Scientist: The target is a permuted papain-like amidase of the YaeF/YiiX, C92 family, from Bacillota, possibly just one domain of it: MYVYLVFSKTGTWLSRVLTLFTGEKYVHTSISLDHDLKTMYSFGRVTPNNPFSAGFIRENFNKGVFLKKSNCECIVYRIKINEIQHAMLINELSRFIAADQFLRYNFLGLFTAAMRIPMRRENHYFCSQFVSELLMKINLLQNPFPPELIKPMDLYHIEGKEEIYQGFTWQYGAASLGNTNRGCVAK

The starting design is a 65-residue minibinder: GLLEEFLDFIEDQADEFVDNLKEDAKNGSKTMEELLEDVEDFIEEMQELIEEEEEELEELEKKNQ

In silico complex, binder last:
Amino acid sequence: MYVYLVFSKTGTWLSRVLTLFTGEKYVHTSISLDHDLKTMYSFGRVTPNNPFSAGFIRENFNKGVFLKKSNCECIVYRIKINEIQHAMLINELSRFIAADQFLRYNFLGLFTAAMRIPMRRENHYFCSQFVSELLMKINLLQNPFPPELIKPMDLYHIEGKEEIYQGFTWQYGAASLGNTNRGCVAK
Amino acid sequence: GLLEEFLDFIEDQADEFVDNLKEDAKNGSKTMEELLEDVEDFIEEMQELIEEEEEELEELEKKNQ
């Protein structure tokens, strides 16, 4: 079994500001259990046309911000997990899904994490905070810093991950084989 | 609709804000703390504006049904 760790560049105003503060290209991160990335979980723009509608989101490279911003890029990693870790991850994702409407994006916390200033707000998360919390709960990530101090680039260097793709998001995804092809074009 | 055009305007404001933020950072006219405060102020300002205008525009669209 695998968990998939996705780093992306979307060109949104928020990602552009974060790139300014960090100098990193891939500043958005998401997690998936699906090799084809049909459903990725993160915190990001819930309503594609509202640049401030951030919250808990189910992402797909053919929807939302990835469709609205035509030049999105990604790097995709996979990490091998056992059946216990897989069940734990599903349980944690189910908790976020159940709380969906109360979850908000921690905009300020994302930037203060880049400055090594912790900022935790109840029911507020930024993308790497969310992903790191899940990875810690399934024992894939051990880090001396709490999730609210973990930046997207900190997750880029996790041990044991295998890169399976790097390129444009619209080129990702062969349906059954997990290979990239051109069939993932915008509708 | 009116709401979609308003949100497009907001996207343009966000893009302009980023350009100004980059210029301030490049010129060295502001510290990183000042830049962060500008981001916080911008987020608060835009969230308030969207909340106020979104509700009003939705009501106007309903009345014109």

Where does it sit?

Colleague: Its two helices cover a largely hydrophobic site, including the target's helical W13, V17, L20, F21, L108, F111 and M115, and loop residues P51, F52 and F107. Target R16, R45, N49, N50 and K69 offer polar partners. All structures and effects on binding here are computed predictions, not measurements.

Scientist: The first trial is F42V/I43Q in helix 2, where F42 touches target F52, and I43 touches target W13 and F107. Would it bind any differently from the start?

Colleague: Yes, more weakly, by prediction, with no reliable pose. Shrinking one side chain and making the other polar probably leaves those aromatics poorly covered. The start remains our reference, the best design so far.

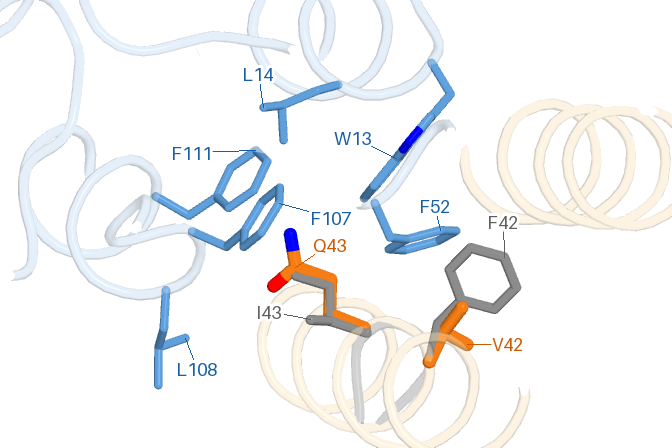
F42V/I43Q laid onto the earlier pose, with old side chains gray, new ones orange, and target residues, including W13, F52 and F107, blue. Each close-up shows one of several predicted models, with close polar atoms joined by dashes; the text goes by what most predictions agree on, which may be fewer bonds.

Scientist: I10, in helix 1, rests against target P51 and F52. What's the verdict on I10L?

Colleague: Neutral. Predicted binding is about unchanged, so I10 stays. Leucine keeps both contacts, suggesting either hydrophobic shape fits. Elsewhere, binder F42 gains target W13, while binder D19 and Q47 lose target R16 and F52, respectively.

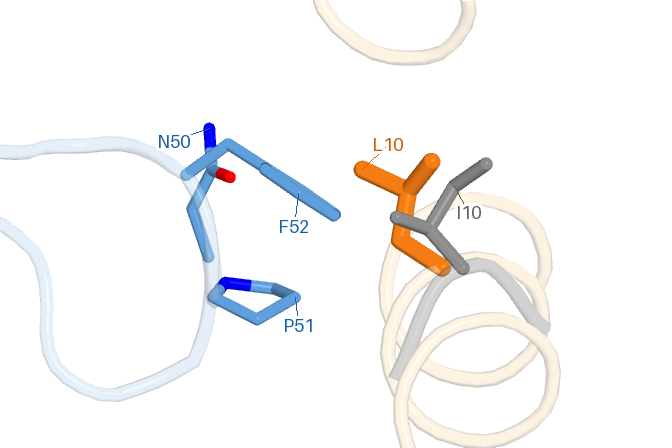
I10L beside target N50, P51 and F52.

Scientist: In helix 1, L7 touches target N49 and N50, while E11 meets target P51 and forms salt bridges with R45 and K69. Does L7S/E11M weaken or strengthen the association?

Colleague: It is predicted to weaken it, and is dropped. The binder's placement becomes uncertain. Lost charge pairing, reduced loop packing or both could be responsible.

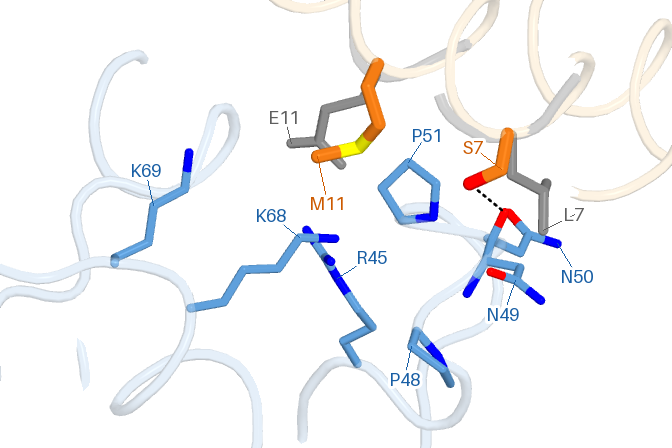
L7S/E11M with target R45, N49, N50, P51 and K69.

Scientist: Sort L7Y, at that same contact with target N49 and N50, into stronger binder, weaker binder or no change.

Colleague: Stronger binder, as modelled, and the new reference. Tyrosine keeps both asparagine contacts, and binder L36 picks up target F21. A broad ring with a polar tip may suit this polar loop better than leucine.

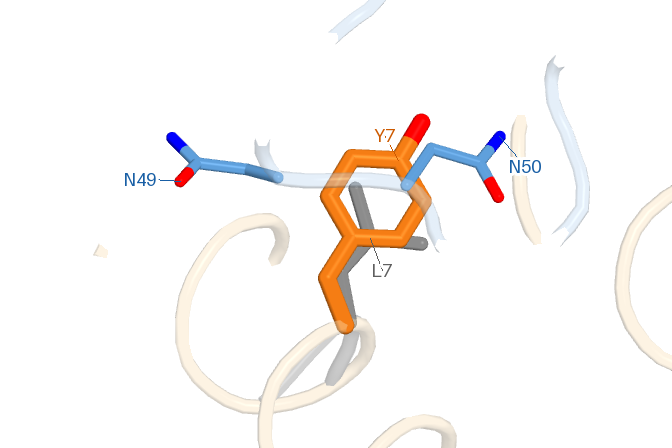
L7Y beside target N49 and N50.

Scientist: In helix 2, M32 touches target F21, and I50 touches target F52. Does M32V/I50Y make a better or a worse binder?

Colleague: A worse one in the predictions, so neither mutation is kept. No dependable pose emerges. Valine may have too little reach, or tyrosine may crowd the target loop.

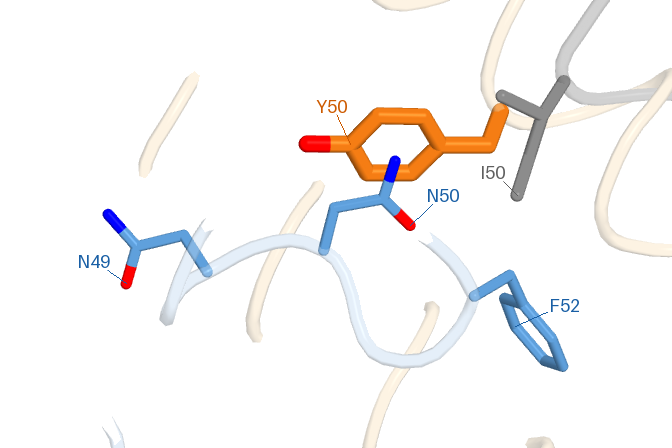
I50Y near target N49, N50 and F52.

Scientist: A14, in helix 1, lies against target W13, and binder M32 still meets target F21. Would A14S/M32R bind differently from the reference?

Colleague: Yes, it is expected to bind more strongly, and both mutations carry forward. Serine stays against target W13, which binder F42 now also touches, and arginine hydrogen-bonds to the backbone of target F21. That bond may anchor helix 2, although neither mutation is tested alone.

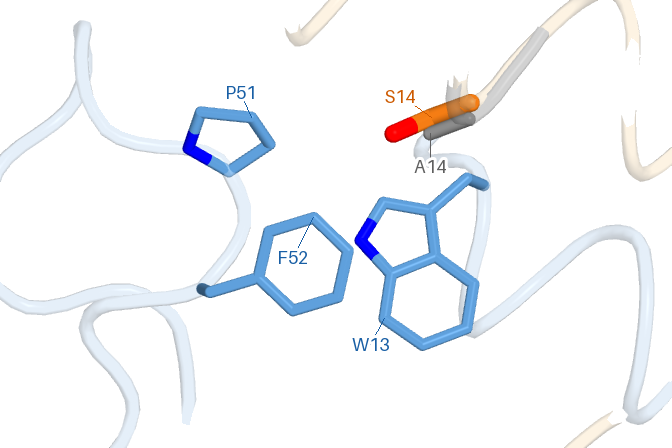
A14S with target W13, P51 and F52.

Scientist: So binder S14 and F42 share target W13, and F42 also meets target F52. What's the verdict on S14D/F42T?

Colleague: Unfavourable, with far weaker predicted binding and no trustworthy pose. Burying a charge beside tryptophan and removing an aromatic partner could each be costly. The reference stands.

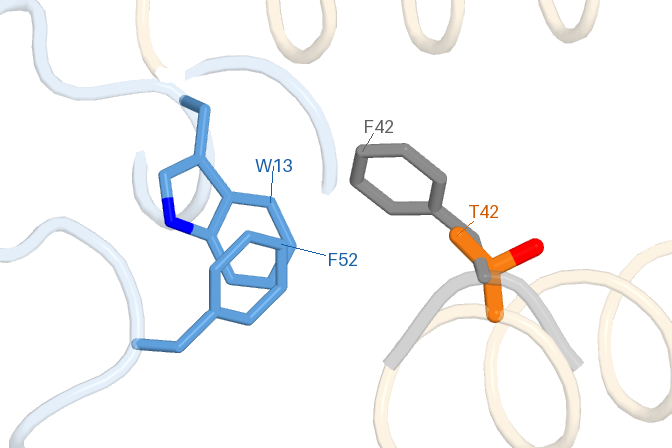
F42T beside target W13 and F52.

Scientist: Binder I50 leans on target F52. Which bin takes I50H: stronger, weaker or unchanged?

Colleague: Weaker, by prediction, so isoleucine stays. Histidine keeps target F52 and adds packing and a hydrogen bond with target N50, while binder E11 loses target P51. The new bond may not repay the loss of an aliphatic side chain, which would also fit the variant containing I50Y.

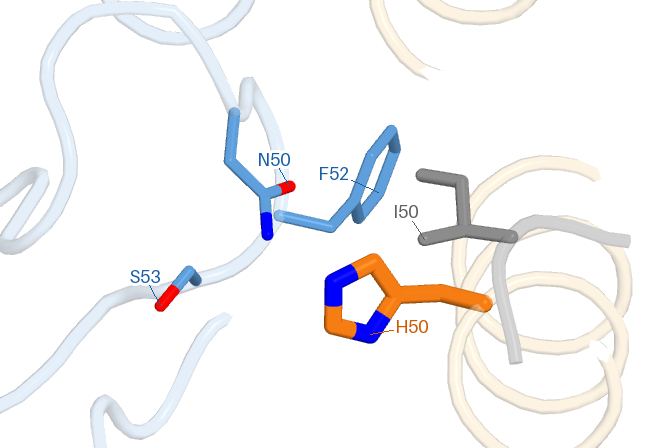
I50H with target N50, F52 and S53.

Scientist: In helix 2, L36 and V39 both touch target F21 and F111, and L36 reaches target M115. Does L36Y/V39E strengthen or weaken the association?

Colleague: It greatly weakens the computed association and is discarded. The binder cannot be placed reliably. Glutamate would probably shed water among the phenylalanines without a compensating partner, and tyrosine may be too bulky.

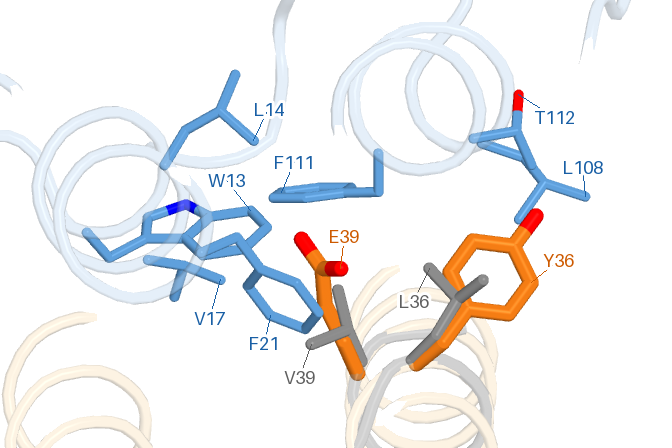
L36Y/V39E laid onto the earlier pose, near target V17, F21, L108 and F111.

Scientist: I10L/L36D changes the binder's contact with target P51 and F52, and its contact with target F21, F111 and M115. Stronger, weaker or no change?

Colleague: Far weaker, as modelled, so the reference holds. Leucine preserves its loop contacts, but aspartate retains only target M115, although binder R32 now packs against target F21. Since I10L alone is neutral in the starting design, the likely cause is putting a charge on this hydrophobic patch.

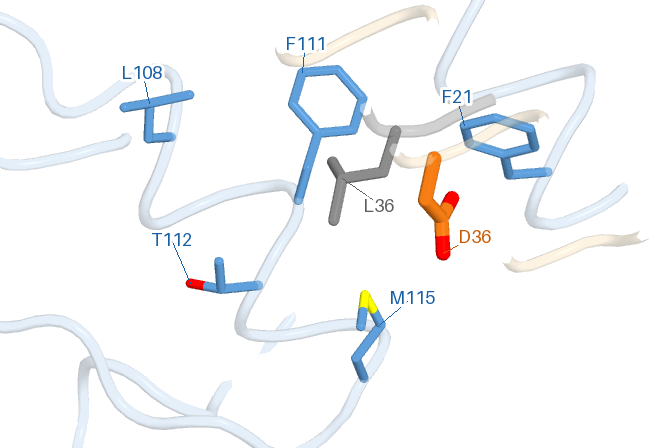
L36D with target F21, L108, F111 and M115.

Scientist: In helix 1, V18 touches target W13 and R16. Binder K22 touches target L20 and sits near the like charge of R16. Could you assess whether V18A/K22I is better or worse?

Colleague: A better binder by prediction, and it becomes the reference. Alanine keeps only target W13, isoleucine lies along target R16, and binder F17 now reaches W13. Removing charge repulsion may help, and alanine may let the helix settle closer, but their contributions can't be separated.

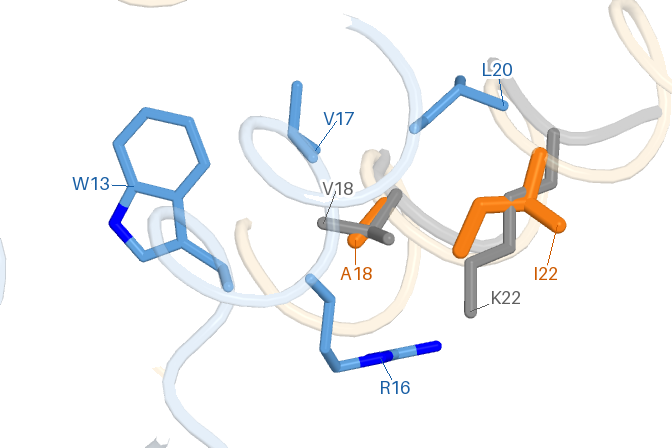
V18A/K22I with target W13, R16, V17 and L20.

Scientist: In helix 2, M46 touches target F52, while E55 has no lasting target contact. Would M46K/E55K alter binding?

Colleague: No, predicted binding is essentially the same, and the pair isn't kept. Binder K46 still meets target F52, joined by binder I43 and Q47, while K55 remains unengaged. Lysine's hydrocarbon stem may stand in for methionine.

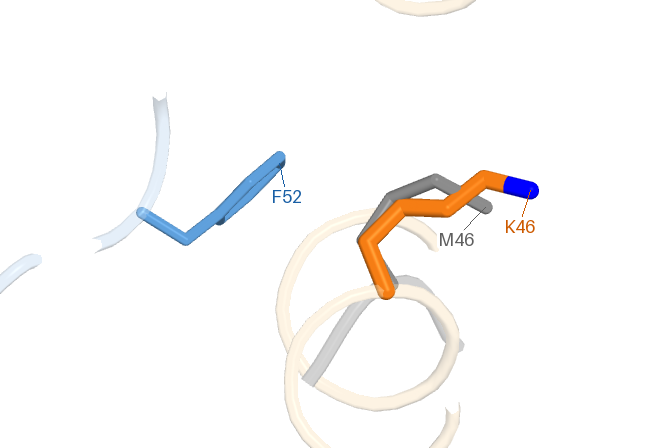
M46K beside target F52.

Scientist: What's the verdict on M46K/E52K? It pairs that mutation with one at binder E52, another helix 2 residue without a steady target partner.

Colleague: Neutral in computed binding, leaving the reference in place. Binder K46 and I43 touch target F52. Binder K52 finds no regular partner, which may explain why reversing its charge seems harmless.

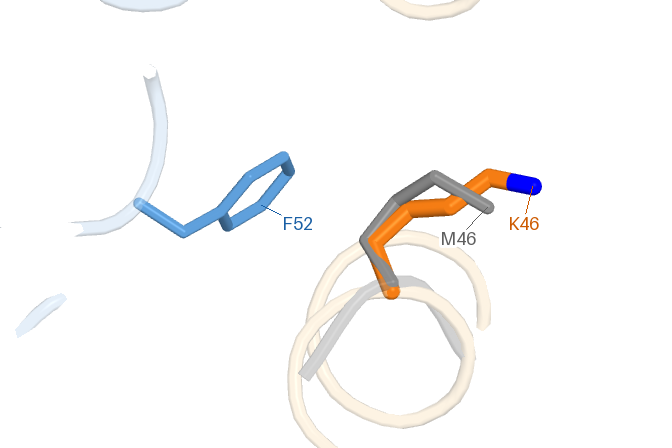
M46K next to target F52.

Scientist: E40, in helix 2, rests on target L108. Does E40A weaken or strengthen the association?

Colleague: Neither, in the predictions, so E40 stays. Alanine still touches that leucine, suggesting the carboxylate adds little.

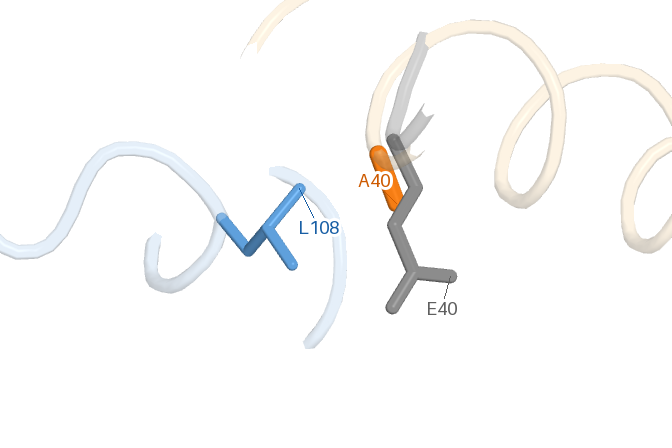
E40A beside target L108.

Scientist: How would you sort M46K alone, replacing the methionine against target F52: stronger, weaker or no change?

Colleague: No real change is predicted, and methionine stays. Lysine maintains the contact, and binder Q47 gains target F107. As in both paired trials, a long flexible side chain appears sufficient.

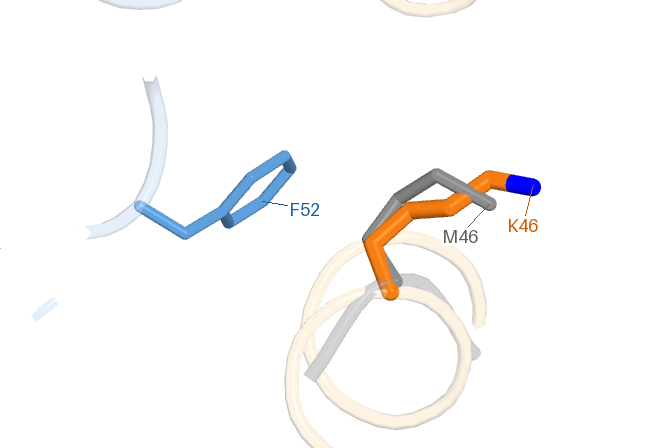
M46K with target F52.

Scientist: Which design comes out best overall?

Colleague: The one carrying L7Y/A14S/V18A/K22I/M32R, predicted to bind far better than the start, with a confidently modelled interface: GLLEEFYDFIEDQSDEFADNLIEDAKNGSKTREELLEDVEDFIEEMQELIEEEEEELEELEKKNQ

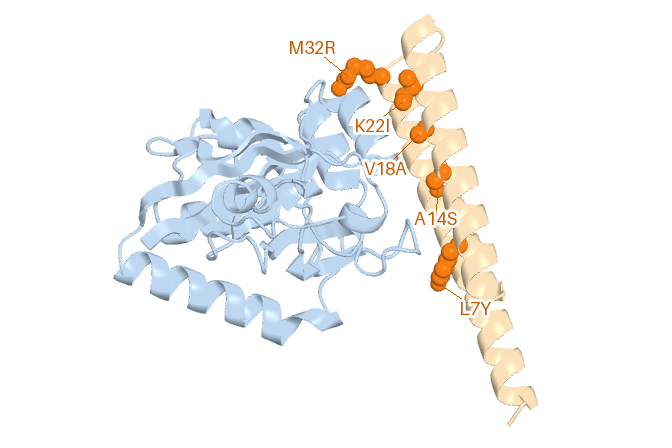
The final complex, with the target pale blue, the binder pale orange and side chains that differ from the start as orange spheres.

Scientist: What does this target want from a binder?

Colleague: The predictions favour a hydrophobic centre with compatible polar edges. On binder helix 1, that means tyrosine at 7 against the target's asparagines, an aliphatic residue at 10, and small, uncharged residues at 14 and 18 beside target W13. The best design keeps E11 paired with target R45 and K69, and presents D15, D19 and an uncharged I22 to target R16.

On helix 2, they favour arginine at 32 reaching the target backbone, and hydrophobic L36, V39, F42, I43 and I50 covering the target's aromatics. Binder positions 40 and 46 are more forgiving. Many of these preferences rest on paired mutations, so they remain inferences. The predictions argue against acids facing target W13, F21 or F111, against shrinking binder F42, and against trading the aliphatic side chain at 50 for a hydrogen bond.